Interviewer: The target is an N-acetyltransferase from Bacteroidota: MQNSIYKGDRNSEIIQLFAQTFTDSEGEKEGNAIGALVKKLLEITPKEDMRIFITTKGKEIIGGVIFSRMRFELSNINTWLLSPAAVATSAQGTGVGQSLIHYAHDFLKREGMQVMVTYGDINFYSKVGYRPITEDMIPSPLKLTYPEGWIAQSLEDGEIKPIQGKSYCVEALDNPVYW

The starting minibinder is: MELKFSIEQAEAAVRRNLPEVSEISRRNAEEGPDAFGYGLFRAVKRVHERVSEELGANPAERAELLRLLREALAAQ

A model of the two together, with the target as the first chain:
């Protein structure tokens, strides 16, 4: 199995990974919704505002994580949001997700990204260094249904400093259904 | 504020529905199909709506029910 940065020539396989994975876990309605989100991310998100990392087994894509830039009204701190992420159902529970996210964080650190944030389940993301934060520390771009899922880490030494003002996610994620 | 239900009724309704949400989070800890949170948040929204409708909650009561649900999940 190999982790790599996605080069952009296998979009249909990426979309299918996410759609099928969430169909397996949540049913076809939710799988279709996440597939549509990934398609929109790929179609409308400027390349400089998105990074995608994949895990392959042979030629098959079995894991994917999508990072997108967050922007802030009053700060230029280089902050990226991890959402969404998927590991193929057959590969779940084997450490693929943790390995892929560690690979991605190392890559992004080398590119100068400073803060990683996600709206996710702490029970998984704590394993890859995410810790609870408040909206006072990093403003969420939309109202959070489950503020306990607002979690982050610094890729640099030291603590995350509070970020003032409004925040913005990429257009594809700018929908209350995801928050 | 005038509430249509007691705190005990609210806690019981939340507790009755908690397993639907907590099982998703348990699977996420094992890198299950929804390791990345979307299903958890959808389940939180679904359970919150169900409990709110069951109790006939007004907007202030719906906010309190969501808080109780979040606290119950955090205690897991």
């Amino acid at each position: 199995m190999q982790n790599s940065i996605y080069k952009g020539d296998r979009n249909s396989e990426i979309i299918q990974l996410f759609a099928q994975t969430f169909t397996d876990s949540e049913g076809e309605k939710e799988g279709n919704a996440i597939g549509a989100l990934v398609k929109k991310l790929l179609e409308i998100t400027p390349k400089e505002d998105m990074r995608i990392f994949i895990t392959t087994k042979g030629k098959e894509i079995i894991g994917g994580v999508i990072f997108s830039r967050m922007r802030f009204e009053l700060s230029n701190i280089n902050t990226w949001l991890l959402s969404p992420a998927a590991v193929a159902t057959s590969a779940q529970g084997t450490g693929v997700g943790q390995s892929l996210i560690h690979y991605a964080h190392d890559f992004l650190k080398r590119e100068g990204m400073q803060v990683m944030v996600t709206y996710g389940d702490i029970n998984f993301y704590s394993k890859v260094g995410y810790r609870p934060i408040t909206e006072d520390m990093i403003p969420s771009p939309l109202k959070l249904t489950y503020p306990e899922g607002w979690i982050a880490q610094s890729l640099e030494d030291g603590e995350i400093k509070p970020i003032q003002g409004k925040s913005y996610c990429v257009e594809a994620l700018d929908n209350p259904v995801y928050w | 504020m005038e509430l249509k239900f007691s705190i005990e009724q609210a806690e019981a309704a939340v507790r009755r529905n908690l397993p639907e949400v907590s099982e998703i989070s348990r699977r996420n800890a094992e890198e299950g199909p929804d390791a990345f949170g979307y299903g958890l948040f959808r389940a939180v929204k679904r359970v919150h709506e169900r409990v709110s409708e069951e109790l006939g909650a007004n907007p202030a009561e719906r906010a309190e029910l969501l808080r109780l649900l979040r606290e119950a999940l955090a205690a897991q």

Designer: All structures and effects on binding here are a model's predictions, presumably reasonable guesses but not measurements.

Interviewer: The first trial makes G39H and K45I in the binder. G39 grazes target E26, while K45 rests on target T145 and hydrogen-bonds to the P176 backbone. Is the pair harmful or helpful to the complex?

Designer: Harmful, in the prediction. No reliable pose emerges. Isoleucine cannot make lysine's side-chain hydrogen bond, which may matter, but either change could be responsible.

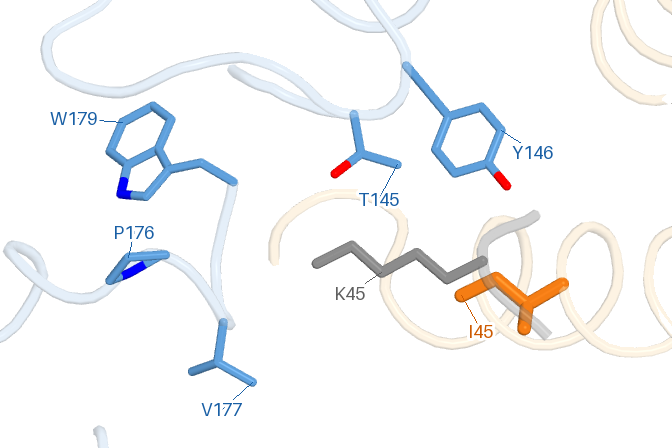
Binder K45I is shown with the old side chain gray, the new one orange, and target T145, P176 and their neighbours blue. These views use one predicted model apiece and draw its polar contacts as dashes; the description keeps to bonds found in a majority of the models.

Interviewer: Next come G37T and F41S. G37 skims target G120 and D121, and F41 lies against target Y119. Is binding lost?

Designer: Yes, predicted binding declines, and the pose is uncertain. Threonine may crowd the loop, or serine may offer too little nonpolar surface.

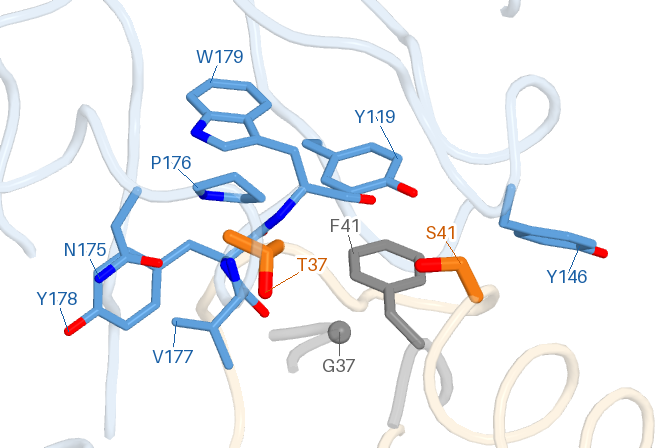
Binder G37T and F41S appear with target Y119, Y146 and Y178.

Interviewer: Binder P33 contacts target S25 and Q92, and A35 just reaches target F124 and Y125. What do P33A and A35R do to binding?

Designer: Nothing notable; predicted binding holds steady. A33 now meets target Q98 and F124, and R35 meets target S25. Binder V44 replaces L40 against target Y146, while binder R27 loses its salt bridge to target E26. Gains and losses seem to cancel, and the starting sequence remains the working design.

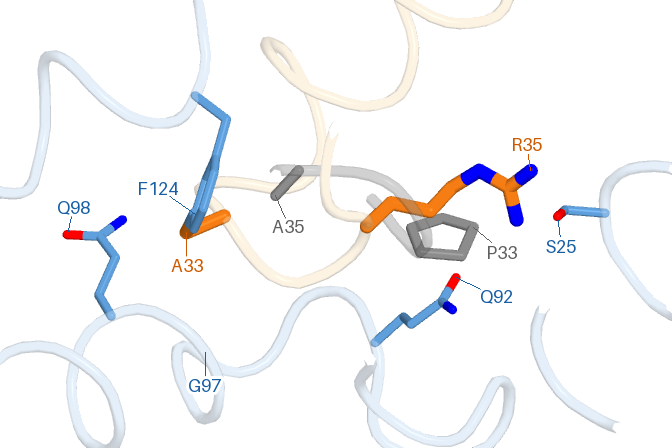
Binder P33A and A35R appear with target S25, Q92, Q98 and F124.

Interviewer: Binder G32 brushes target Q92, and K45 contacts target T145 and P176. Are G32T and K45S harmful or helpful?

Designer: Harmful, by the model, with no dependable pose. Serine may be too short to replace lysine, or the loop may need glycine's flexibility.

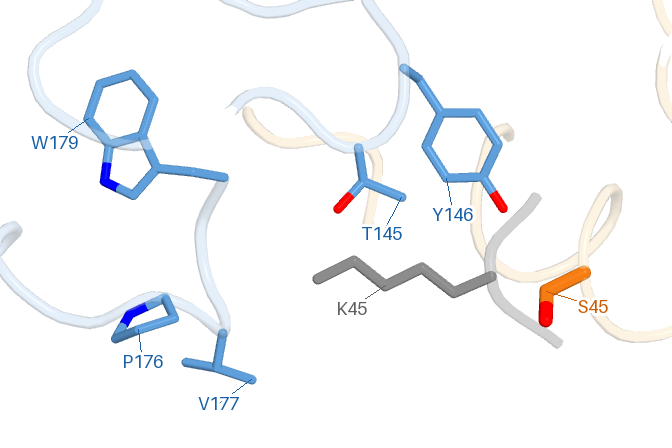
Binder K45S appears with target T145, P176 and V177.

Interviewer: Now A29E, E31Q and G32F. A29 contacts target N123 and K127. E31 hydrogen-bonds to the target backbone at G93 and G95 and leans on F124, while G32 grazes target Q92. Is binding lost?

Designer: Yes, it is expected to decline. The binder has no clear placement. A bulky ring replacing glycine could distort the loop, though the three effects cannot be separated.

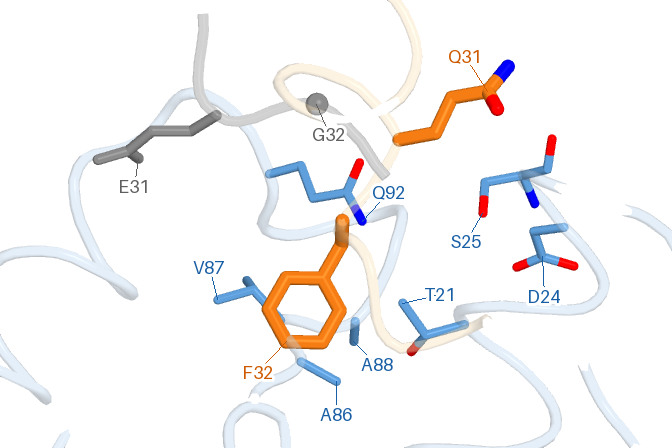
Binder E31Q and G32F appear with target S25, V87 and Q92.

Interviewer: Binder S25 hydrogen-bonds to target D121 and N123, and binder N28 also bonds to D121. Binder R70 lies along target Y146 and P147, with a salt bridge to E148. What do S25H, N28L and R70Y do?

Designer: They weaken predicted binding and leave the pose unresolved. Leucine's side chain cannot hydrogen-bond and tyrosine has no positive charge, so several polar links probably go at once.

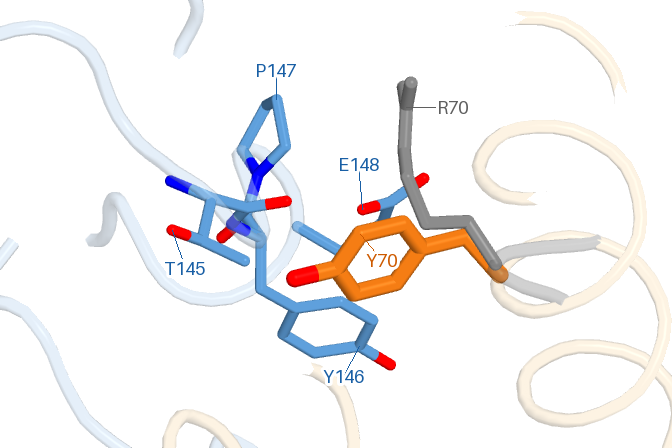
Binder R70Y appears with target Y146, P147 and E148.

Interviewer: Binder A35 lightly touches target F124 and Y125, and Y38 sits against target F22, I34 and Y178. Are A35S and Y38F harmful or helpful?

Designer: Helpful, the model predicts, and both enter the working design. S35 contacts target F22 and hydrogen-bonds to the A85 backbone. F38 keeps the tyrosine's partners and adds target L37. Plausibly, one hydroxyl arrives where it has a partner while another leaves a greasy pocket.

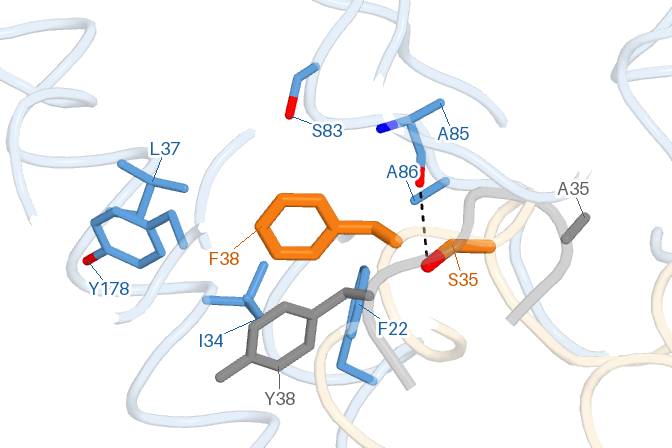
Binder Y38F and A35S appear with target F22, I34, L37 and A85.

Interviewer: In that design, E31 shares a backbone hydrogen bond with target G93, and F41 rests on target Y119 and Y178. Is binding lost with E31D and F41P?

Designer: No, the prediction is a gain, and both are kept. D31 retains that bond and adds hydrogen bonds to target Q98 and the G95 backbone. P41 fits against target Y119, G120 and Y146, and binder R46 gains a salt bridge to target E30. The shorter acid may fit this loop better, and proline, often disruptive in helices, can be tolerated near a helix's start.

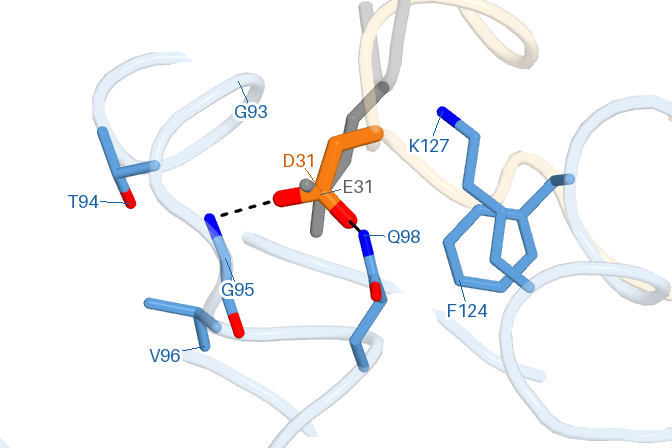
Binder E31D appears with target G93, G95 and Q98.

Interviewer: Binder S25 hydrogen-bonds to target D121 and N123, while R27 only skims target D24 and S25. What do S25F and R27L do?

Designer: They greatly weaken modelled binding, and no credible pose remains. I suspect the phenylalanine, which brings bulk and no hydrogen bonds to a polar site, but it isn't tested alone.

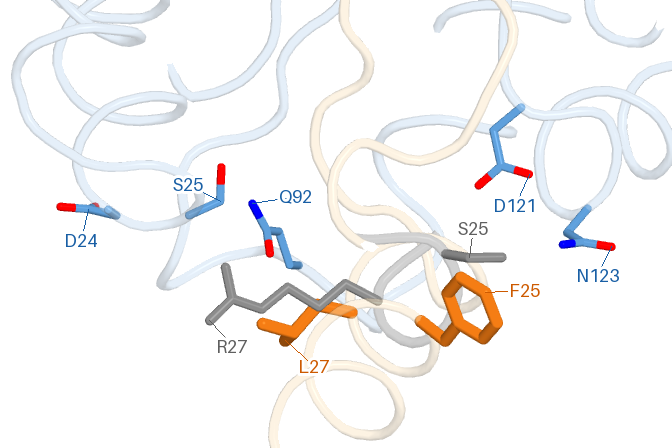
Binder S25F and R27L appear with target D24, S25, D121 and N123.

Interviewer: Next are P33G, D34S and F36Y. P33 rests on target F124, D34 grazes target F22, S25 and Q92, and F36 hardly reaches target P84 and Y125. Harmful or helpful?

Designer: Helpful, as predicted binding improves, and all three join the working design. Y36 nestles among target A85, A86, V87, G97 and F124. G33 and S34 make only glancing contact, and binder R70 comes off target Y146. A more flexible loop may let the ring settle into much the same pocket that F36 occupies in the starting design.

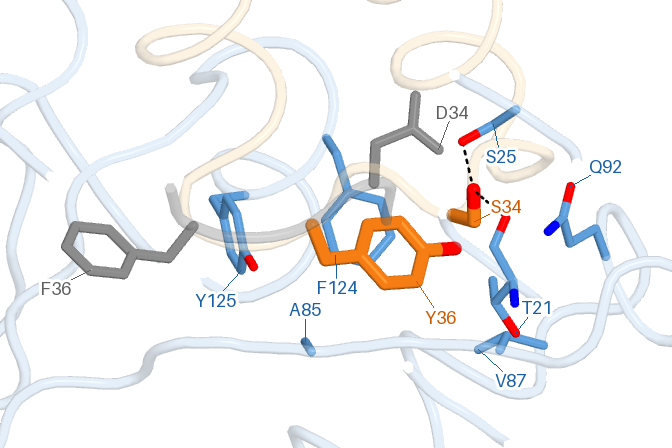
Binder F36Y and D34S appear with target A85, V87, Q92 and F124.

Interviewer: Binder N28 hydrogen-bonds to target D121, the A29 backbone bonds to target K127, and R46 forms salt bridges with target E26 and E30. Is binding lost with N28T, A29S and R46E?

Designer: Yes, predicted binding falls sharply, with no trustworthy pose. A glutamate facing two glutamates probably repels them, and threonine may not reach asparagine's partner.

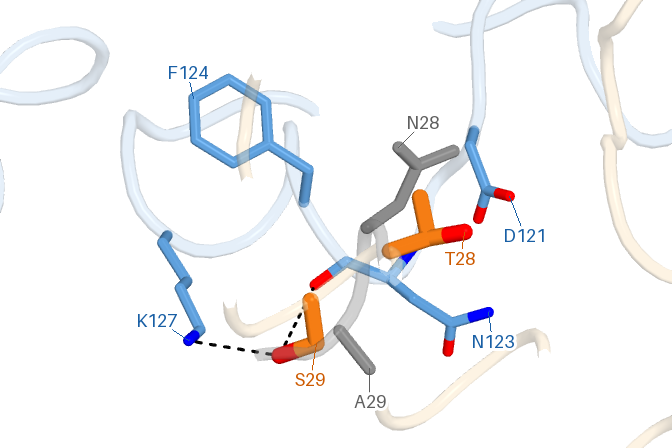
Binder A29S and N28T appear with target D121, N123 and K127.

Interviewer: Binder R27 brushes target S25. R42 forms a salt bridge with target E30 and hydrogen-bonds to the V177 backbone. What do R27K and R42D do?

Designer: They weaken predicted binding severely. K27 has no consistent contact, and D42 lies near the like-charged target E148. Binder Y36 and K45 gain contacts, but binder S25 loses its hydrogen bonds and I24 leaves target E26. The charge reversal seems the likelier cause.

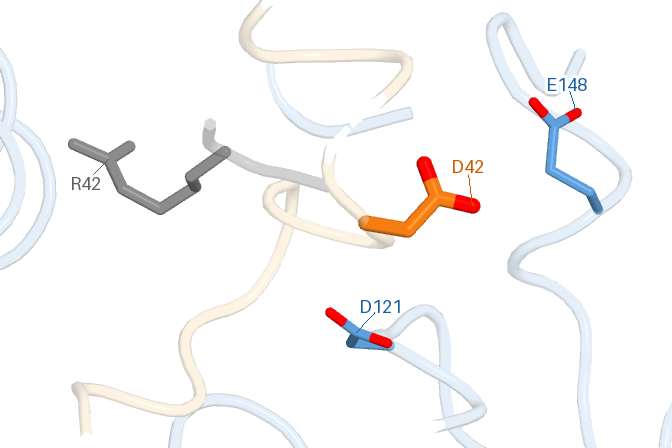
Binder R42D appears with target D121 and E148.

Interviewer: Now A29R, Y36R and A43V. The A29 backbone bonds to target K127, Y36 fills the pocket by target V87 and F124, and A43 grazes target E26. Harmful or helpful?

Designer: Harmful, according to the model. R29 keeps its bond and adds target N123, and V43 still only grazes its neighbour. R36 leaves the pocket and skims target S25 and Q92, so lost aromatic packing is the probable cost.

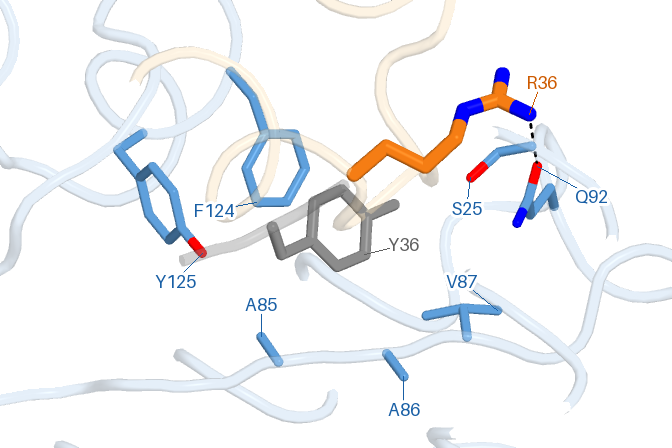
Binder Y36R appears with target S25, V87, Q92 and F124.

Interviewer: Binder S34 lightly touches target T21, F22, S25 and Q92, and L40 sits against target D121 and Y146. Is binding lost with S34E and L40F?

Designer: Yes, a large decline is predicted. Without a reliable pose I can only suggest that one or both larger side chains crowd the interface.

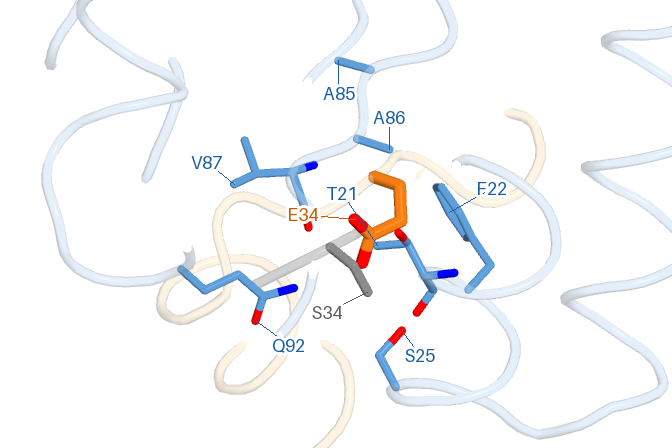
Binder S34E appears with target T21, F22, S25 and Q92.

Interviewer: Binder I24 leans on target E26, and Y36 occupies its pocket by target V87 and F124. What do I24R and Y36K do?

Designer: They weaken computed binding. R24 forms a salt bridge with target E26, and K36 shifts to target T21, S25 and Q92, hydrogen-bonding to the last. Binder S35 gains target F124, while L73 loses target Y146. The new contacts apparently cannot make up for removing the ring.

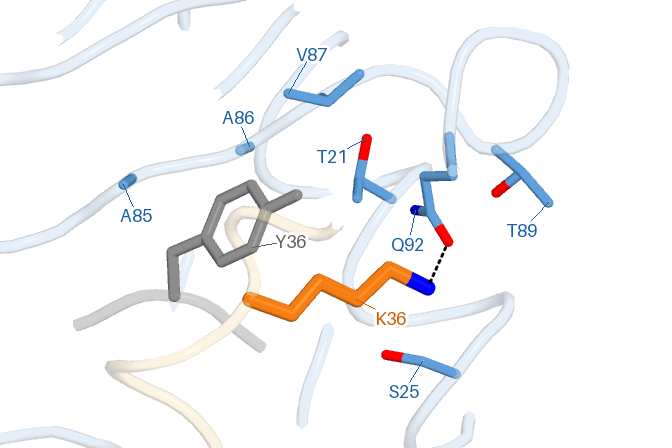
Binder Y36K appears with target T21, S25, V87 and Q92.

Interviewer: Binder F38 sits among target L37, S83, Y119, L173 and Y178, and R46 pairs with target E26 and E30. Are F38L and R46E harmful or helpful?

Designer: Very harmful in the prediction, with no settled pose. Both trials containing R46E fare very poorly, consistent with charge repulsion, though leucine may also underfill the pocket.

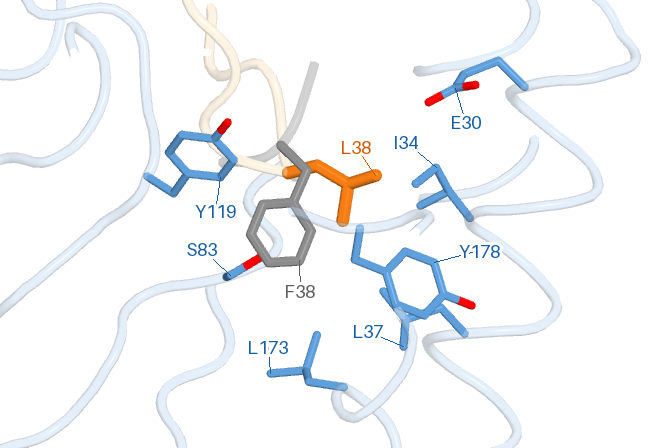
Binder F38L appears with target L37, Y119, L173 and Y178.

Interviewer: Binder I24 rests on target E26, which binder A43 just reaches, and L73 contacts target Y146. Is binding lost with I24M, A43I and L73V?

Designer: Yes, modelled binding declines. M24 and I43 both lie against target E26, V73 keeps target Y146, and binder Y36 loses target A86. These contacts don't clearly explain the result.

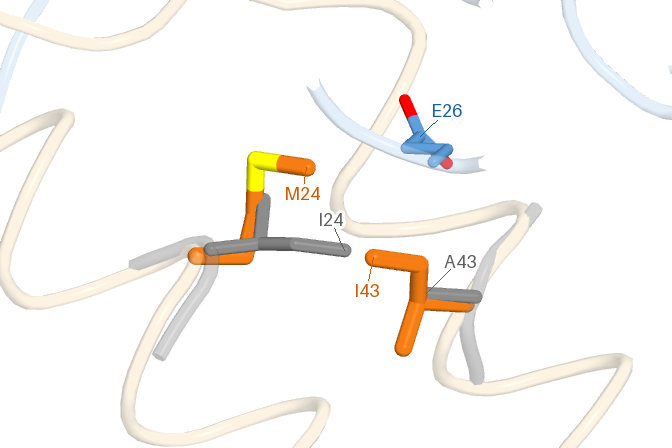
Binder I24M and A43I appear with target E26.

Interviewer: Which design is best overall?

Designer: The one carrying E31D, P33G, D34S, A35S, F36Y, Y38F and F41P, which is predicted to bind far better than the start: MELKFSIEQAEAAVRRNLPEVSEISRRNAEDGGSSYGFGLPRAVKRVHERVSEELGANPAERAELLRLLREALAAQ

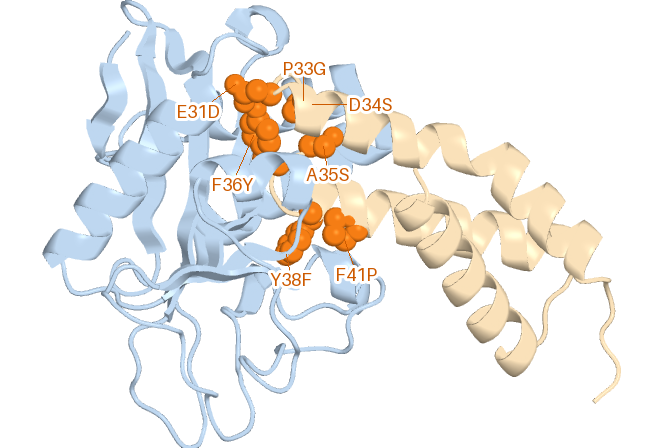
The final complex shows the target in pale blue and the binder in pale orange, with side chains that differ from the start as orange spheres.

Interviewer: What does this target want from a binder?

Designer: The predictions favor aromatic rings at binder positions 36 and 38: tyrosine by target V87 and F124, and phenylalanine by target L37 and Y178. Around them they favor compact binder residues, namely G32, G33, S34, S35 and G37, with D31 bonding to the target backbone at G93 and G95. Binder L40, P41, V44 and L73 supply nonpolar surface for target Y146.

They also favor small hydrogen-bonding side chains, binder S25 and N28, facing target D121, and positive charge opposite the target's glutamates: binder R42 at E30, R46 at E26 and E30, and R70 at E148. Binder K45 adds a hydrogen bond to target T145.

On the binder, they disfavor acids at 42 or 46, long basic side chains at 36, and added bulk at 25 or the loop glycines. Since every trial combines changes, each single-position preference remains an inference.